Scientist: The target is the Rv3235 family protein from Pseudoclavibacter alba: MTRIAAMASRHAAASIAATERAATLPNPEPLAGNLGRSIIEVLAGVRDIDNLARWLSDEVYRHLLARTQYESRARRARRLVIRRPNVRHLGTRVQQLTPGIAECVVLLDMGTRVRAVALRLEWQSDRWRATSFHVL

The starting nanobody, numbered sequentially along its chain, is: QVQLQESGGGLVQPGGSLRLSCAASGSPLSSMPTGWYRQDPGKGRELVALIYDETFKVYAGSVKGRFTISRDNAKNTVYLEMSSLKPEDTAVYYCNAQPRFGSEDSDGFWGQGTQVTVSS

Predicted complex (target, then binder):
């Protein structure tokens, strides 16, 4: 084996050995879909907001709680009964802005209309958390 | 504040094609998720297709591969291109546009409907 071939072999081995990967964050899409549905259920009064708490930033939690309380008061004022909405997931689009930030849109079929839940998910320490939401 | 006018329905043979149009006035459809629903007599409306934006479109399973939703922003019109039509596609087709940033209790805007009949 010539010296040139031996040097090329060593460089190839070093190149292969140097390929350790940056950690890949978990796919946010399943969480986005589940959160989108769950947010609708919380607003409807059929899901406890604390089921979602570990996936929400403090600001989103407070916002969702306040909105849930407002919706509950509005239903009581109108003498409406609490009903589980018939929600079917149609699709979730995820746009990763950077490895730790995803803008998501969750489309949900409510029977006679489609609703959208827009989410911003950010990786915070050990999990994705929603740092904003909007129901359309 | 938004008015929707559907057109393009009619009678067609099985395997045929139609193009439905939903022309809007009052506000741009580019800012509103817009969808096509259909309704059989005595039943509720079901979603056929929806365009959320240029990169996010959804279809009912029964029409995937046969129907295509699109939007022409210059004409403020959403289209439903229907091909390989079947008798079970017979229905009144309605256009619905929903404000992206409105009250969650908003019902959105509905057209009056256009009849599609697929029959030999």
């Amino acid at each position: 084996m010539t010296r040139i071939a031996a040097m090329a072999s060593r460089h190839a081995a070093a190149s292969i050995a140097a390929t350790e990967r940056a950690a890949t964050l978990p796919n946010p899409e399943p969480l986005a879909g589940n959160l989108g549905r769950s947010i609708i259920e919380v607003l409807a009064g059929v899901r406890d907001i604390d089921n979602l708490a570990r996936w929400l930033s403090d600001e989103v939690y407070r916002h969702l709680l306040a909105r849930t309380q407002y919706e509950s008061r509005a239903r009581r004022a109108r003498r409406l009964v609490i009903r589980r909405p018939n929600v079917r997931h149609l699709g979730t689009r995820v746009q990763q802005l950077t490895p730790g930030i995803a803008e998501c849109v969750v489309l949900l079929d409510m029977g006679t209309r489609v609703r959208a839940v827009a989410l911003r998910l950010e990786w915070q320490s050990d999990r994705w958390r929603a740092t904003s939401f909007h129901v359309l | 504040q938004v008015q929707l006018q559907e057109s393009g329905g009619g009678l067609v043979q099985p395997g045929g094609s139609l193009r439905l149009s939903c022309a809007a006035s009052g506000s741009p459809l580019s800012s509103m998720p817009t969808g096509w629903y259909r309704q059989d007599p005595g039943k509720g409306r079901e979603l056929v297709a929806l365009i959320y934006d240029e990169t996010f479109k959804v279809y009912a399973g029964s029409v995937k591969g046969r129907f295509t939703i699109s939007r022409d922003n210059a004409k403020n019109t959403v289209y439903l291109e229907m091909s390989s039509l079947k008798p079970e596609d017979t229905a009144v087709y309605y256009c619905n546009a929903q404000p992206r940033f409105g009250s969650e209790d908003s019902d959105g805007f509905w057209g009056q409907g256009t009849q599609v009949t697929v029959s030999s």

Colleague: All structures and binding changes here are computed predictions, not measurements.

Scientist: Is binding better after F101G, or not?

Colleague: Not better; it's predicted to be about unchanged. F101, in the binder's CDR3, only grazes target L136, and glycine does too, so the ring seems to add little. Binder E104 loses its salt bridge to target R67 at no evident cost. The starting design remains the template.

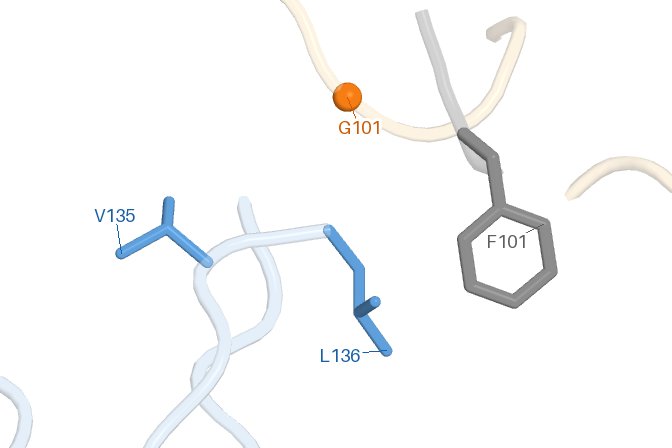
F101G near target V135 and L136, with the old binder laid onto the new pose, the old side chain gray, the new residue orange and target residues blue. Dashes in these pictures mark polar contacts in a single prediction; some don't hold up in repeat predictions, and the text doesn't count them.

Scientist: Say what F101L does to the interaction with the target.

Colleague: Nothing notable; the modelled interaction holds. Leucine has no consistent contact with the target, which again suggests that the light touch on L136 matters little. The template stays.

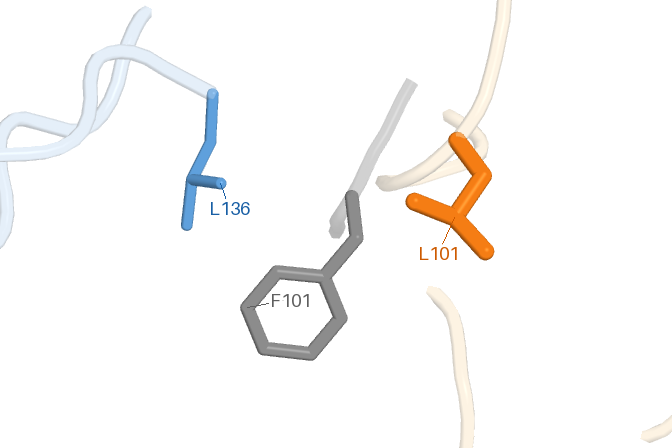
F101L beside target L136.

Scientist: What's your best estimate: does D53K+F56D+D107R strengthen, weaken or preserve binding?

Colleague: Weakens it greatly, by this estimate, leaving no reliable pose. In the template's CDR2, D53 forms a salt bridge with target R93, while F56 lies against target G91, T92, R93, V105 and L107. Lysine would face a like charge, and aspartate would bring charge to a partly hydrophobic patch. In CDR3, D107 brushes target R113, which could repel arginine. Any of these might be responsible.

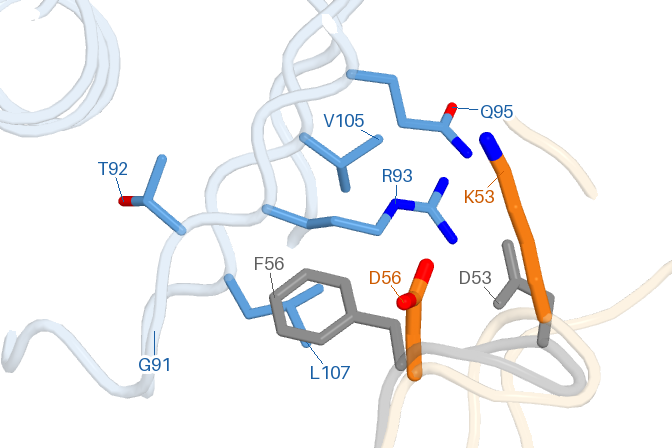
F56D and D53K laid onto the template's pose, near target G91, T92, R93, V105 and L107.

Scientist: Would Y52F+T55D+R100L be a gain or a loss for binding?

Colleague: A large predicted loss, with no dependable docking. In the template, CDR2's Y52 rests on target V105, L107, A116 and L136, T55 hydrogen-bonds to target R93, and CDR3's R100 skims L136. Aspartate at 55 might suit an arginine, but it might also repel the binder's nearby D53. This mutant can't separate the replacements.

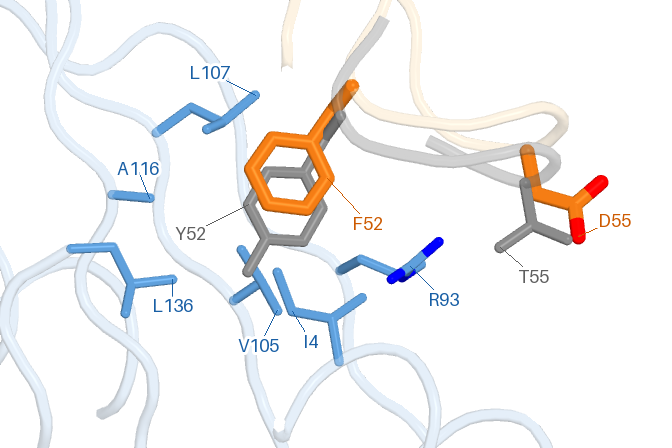
Y52F and T55D near target R93, V105, L107, A116 and L136.

Scientist: Should P33I+R100L+S103P go into the affinity-maturation round?

Colleague: Yes; it's predicted to boost binding, and it becomes the template. In CDR1, P33 had no stable contact, whereas isoleucine just reaches the hydrophobic target residues L107 and V114. L100 skims target L136 as arginine did. Binder position 103, previously unengaged, gains a backbone hydrogen bond to target R113, while binder S106 loses its own. The binder's V58 also leaves target L107, and its E104 leaves target R67. CDR3 seems to settle differently, though the credit belongs to the set.

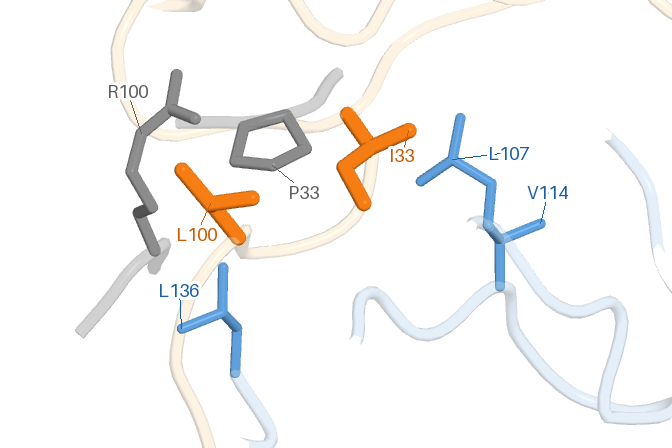
P33I and R100L near target L107, V114 and L136.

Scientist: Is binding better after I33L+Y52L+E104Y?

Colleague: No, it's predicted to be much worse, and no convincing complex forms. In the template, I33 lightly meets target L107 and V114, Y52 covers target V105 and L107, and CDR3's E104 leans on target R115. Losing a flat ring at 52 or an acid beside that arginine could hurt, as could the changed branching at 33.

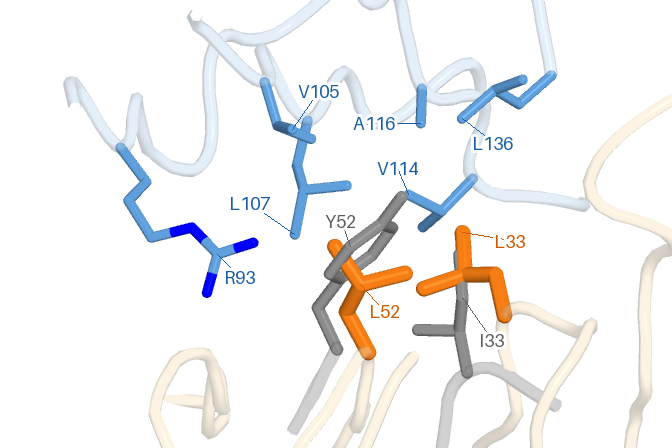
Y52L and I33L among target V105, L107, V114, A116 and L136.

Scientist: Tell me what F56D+V58M+P99Q does to the interaction.

Colleague: It loosens the modelled interaction drastically, leaving the pose uncertain. The template's V58, in CDR2, sits against target L90, and its P99, in CDR3, makes a backbone hydrogen bond to target R113. Methionine is longer than valine, and glutamine would relax the loop. F56D again swaps a broadly engaged ring for a charge, so I suspect it, although it hasn't appeared alone.

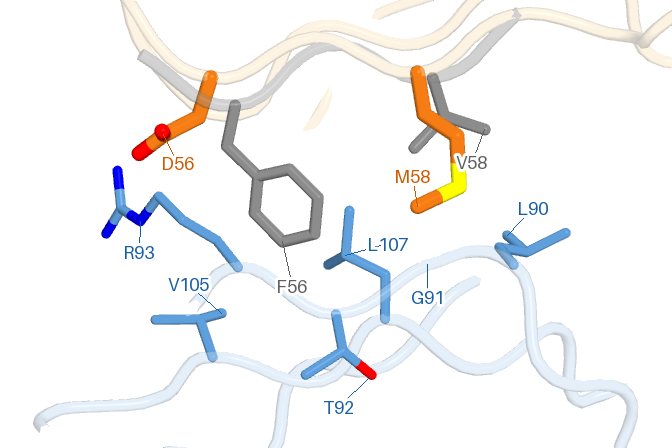
F56D and V58M laid onto the template's pose, near target L90, G91, R93, V105 and L107.

Scientist: Would you estimate that S31T+Y52F+E104P strengthens, weakens or preserves binding?

Colleague: Preserves it, by this estimate. Neither serine nor threonine at 31, in CDR1, engages the target consistently. F52 covers target V105 and L107 as tyrosine does. Proline at 104 only brushes target R113 and R115, where glutamate rests against R115. Opposing effects could be cancelling, and the template stays.

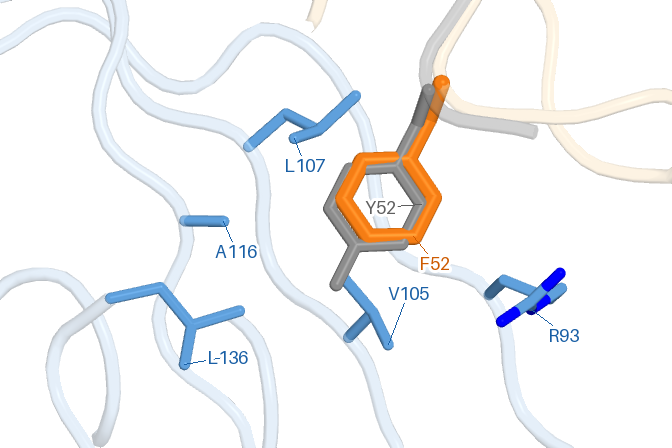
Y52F beside target V105, L107, A116 and L136.

Scientist: Is D53E a gain or a loss?

Colleague: A loss, as predicted. Glutamate keeps the salt bridge to target R93, but binder T55 loses its hydrogen bond to that arginine. The shorter aspartate probably holds R93 where both binder residues can reach it, so matching the charge isn't enough.

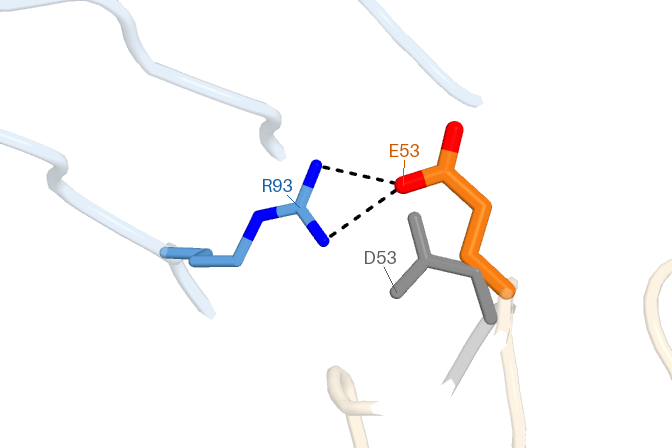
D53E beside target R93.

Scientist: Does F56S+F101Y belong in the maturation round?

Colleague: No; it's expected to undermine binding severely, and no trustworthy pose emerges. Serine is too small to replace F56 across target G91 to R93, V105 and L107. F101 lies against target L136 in this template, and tyrosine adds a hydroxyl there. Position 101 tolerated earlier changes, so losing the ring at 56 is the likelier cause.

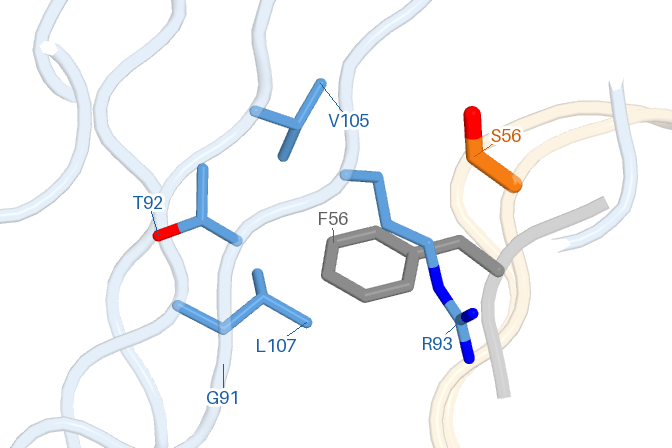
F56S near target G91, T92, R93, V105 and L107.

Scientist: After L50R+D105F, is binding better or not?

Colleague: Not. The prediction is far worse, with no settled binding position. The template's L50, in CDR2, makes a hydrophobic contact with target V114, where arginine would probably bury a charge. CDR3's D105 has no lasting contact, but replacing it removes an acid from a loop facing target arginines. Either could matter.

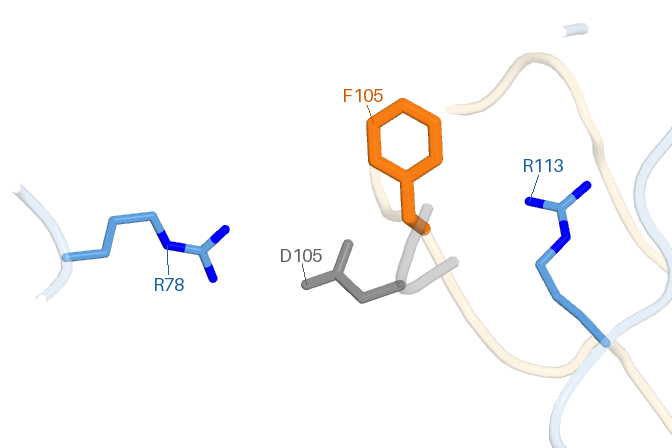
D105F laid onto the template's pose, with target R78 and R113.

Scientist: What does F101D+E104D do to the interaction?

Colleague: It tightens the predicted interaction, and this mutant is the new template. E104 merely leaned on target R115, whereas D104 forms a salt bridge with it. Position 101 gives up its packing on target L136, and the aspartate only grazes that residue and R115. The shorter acid at 104 seems better placed, though extra negative charge at 101 may help too.

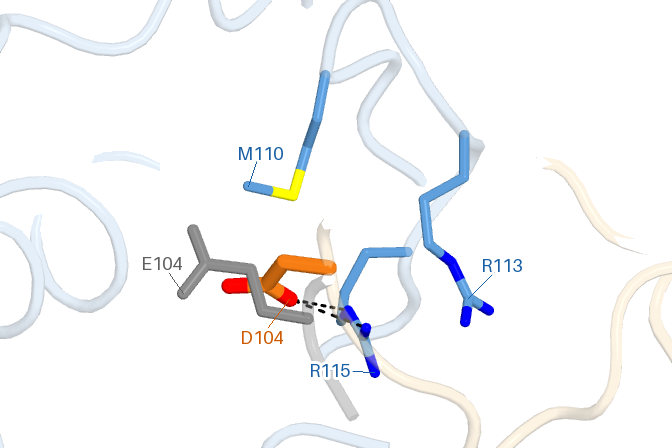
E104D near target M110, R113 and R115.

Scientist: By your best estimate, does D104Y strengthen, weaken or preserve binding?

Colleague: It's estimated to weaken it. Tyrosine lies against target R115 but can't form the salt bridge, and binder I33 loses its packing on target V114. That suggests pairing with this arginine's charge is worth more than covering it with a ring.

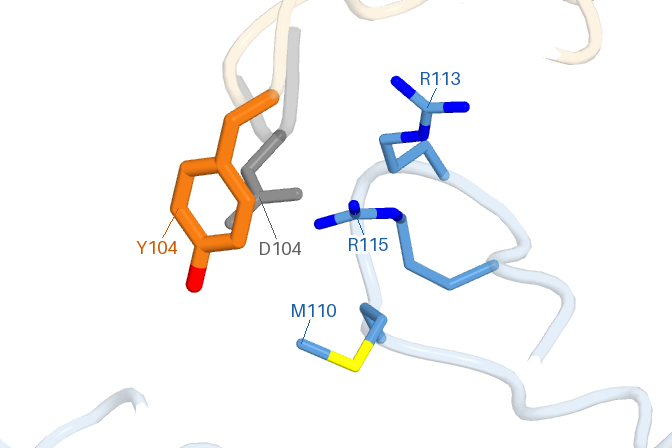
D104Y near target M110, R113 and R115.

Scientist: Would Y52F alone be a gain or a loss?

Colleague: A predicted gain, so it joins the template. Both rings contact target V105, L107, A116 and L136, so the contacts don't explain the difference. Perhaps this hydrophobic patch favors a ring with no hydroxyl to shed water from. The earlier mutants containing Y52F showed no gain, but they had other replacements and other templates.

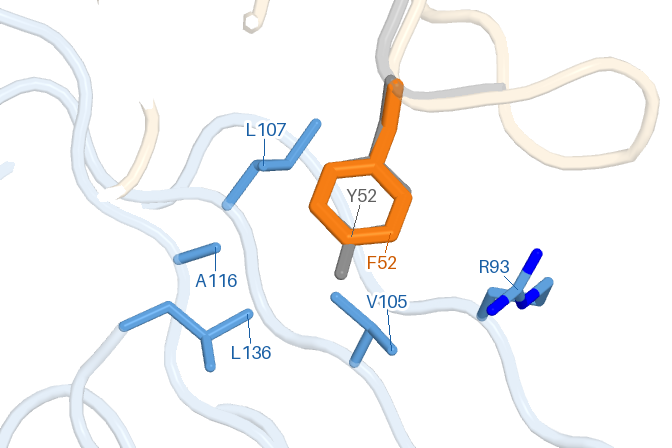
Y52F against target V105, L107, A116 and L136.

Scientist: Should F56Y+L100I go forward for maturation?

Colleague: No; the prediction has it badly undermining binding. Y56 keeps most of phenylalanine's packing and adds hydrogen bonds to the target backbone at G91, T92, R93 and V105. Meanwhile, I100 packs against target L136, but the backbone hydrogen bonds from binder positions 100 and 102 to target R115 disappear. Isoleucine's branching near the backbone may distort CDR3, or the hydroxyl may be costly to bury. New hydrogen bonds don't guarantee an improvement.

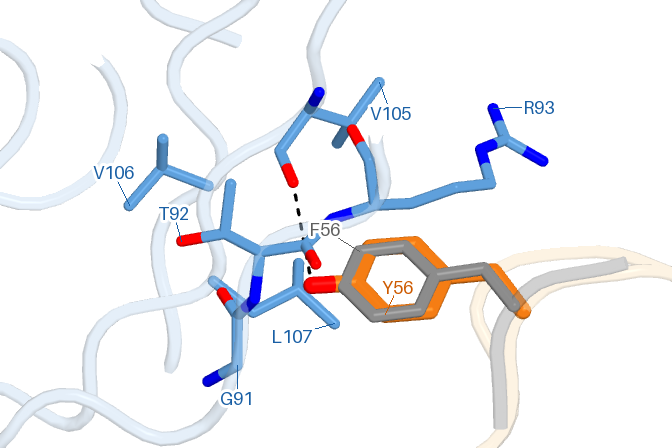
F56Y near target G91, T92, R93, V105 and L107.

Scientist: Is binding any better after V58T+P99L+S106Q?

Colleague: No, it's computed to be worse. Position 58 trades hydrophobic contact with target L90 for a hydrogen bond to its backbone. L99 retains the backbone bond to target R113, and Q106, like serine, only skims target T112 and R113. The cost might be the lost packing or the loss of proline's rigidity.

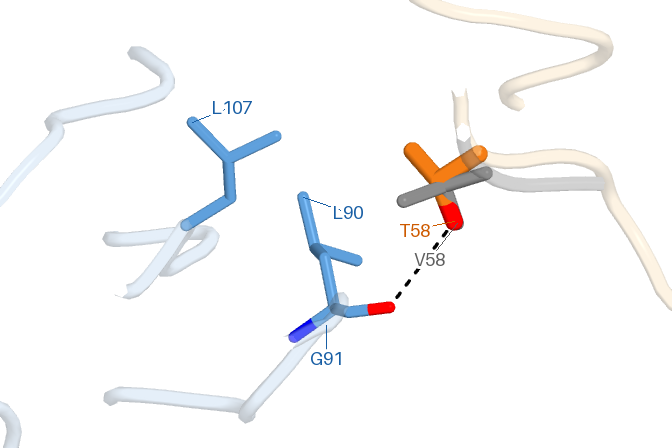
V58T near target L90, G91 and L107.

Scientist: Say what P103Q does to the interaction.

Colleague: It loosens it, in the prediction. P103 only lightly touches target R113 and R115 in this template, while glutamine gains a backbone hydrogen bond to R113. The contacts therefore don't account for the drop. Proline may help by holding CDR3 in shape.

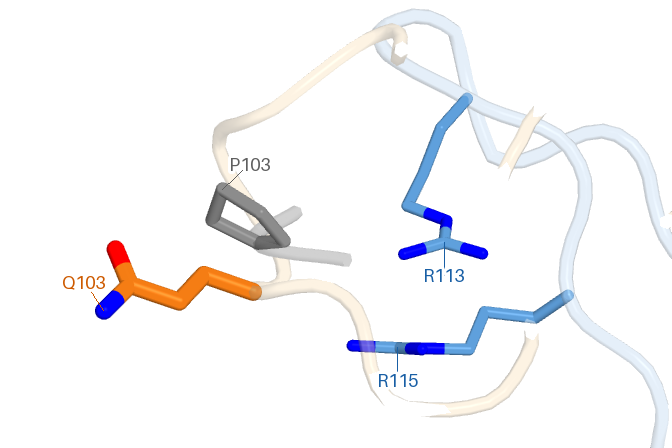
P103Q near target R113 and R115.

Scientist: What's your estimate for D53W+F56L: is binding strengthened, weakened or preserved?

Colleague: Greatly weakened, by this estimate. Tryptophan leans on target V105 but gives up the salt bridge to R93. L56 reaches the same target residues as phenylalanine, though with a smaller, nonaromatic surface. Binder I33 picks up packing on target L107 and R115, which apparently can't compensate. The lost charge pair is a plausible cause, but leucine may share the blame.

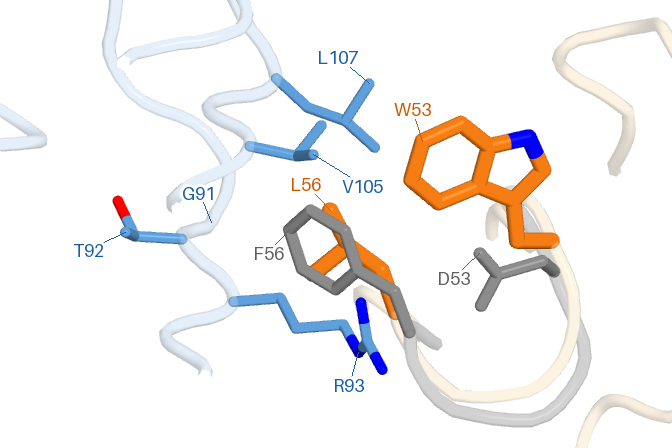
F56L and D53W near target G91, T92, R93, V105 and L107.

Scientist: Which design comes out best overall?

Colleague: The template carrying P33I+Y52F+R100L+F101D+S103P+E104D. It has a confidently modelled interface and is predicted to bind far better than the start: QVQLQESGGGLVQPGGSLRLSCAASGSPLSSMITGWYRQDPGKGRELVALIFDETFKVYAGSVKGRFTISRDNAKNTVYLEMSSLKPEDTAVYYCNAQPLDGPDDSDGFWGQGTQVTVSS

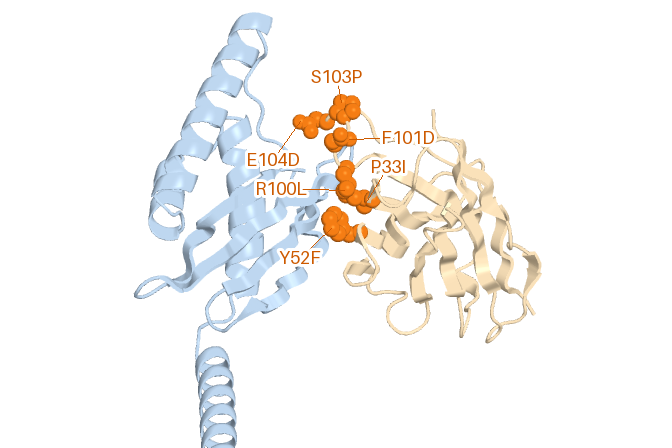
The final complex, with the target pale blue, the binder pale orange and the side chains that differ from the start as orange spheres.

Scientist: So what does this target want from a binder?

Colleague: The predictions favor hydrophobic cover over its strands, with short acids paired to its arginines. Binder F52 and F56 cover target V105 and L107, binder I33 and L50 meet target V114, and binder V58 meets target L90. Aspartate at 53, alongside T55, holds target R93, while aspartate at 104 pairs with target R115.

In CDR3, they favor a loop that keeps Q98 bonded to the backbone of target V114, and positions 99, 100 and 102 making backbone hydrogen bonds with target R113 or R115. Proline at 103 may support that shape, while position 101 seems tolerant.

They argue against lengthening the acid at 53, putting tyrosine at 104 or exchanging proline for glutamine at 103. Replacing F56, or putting a positive charge at 50 or 53, also looks unfavorable, although that evidence comes only from combined replacements.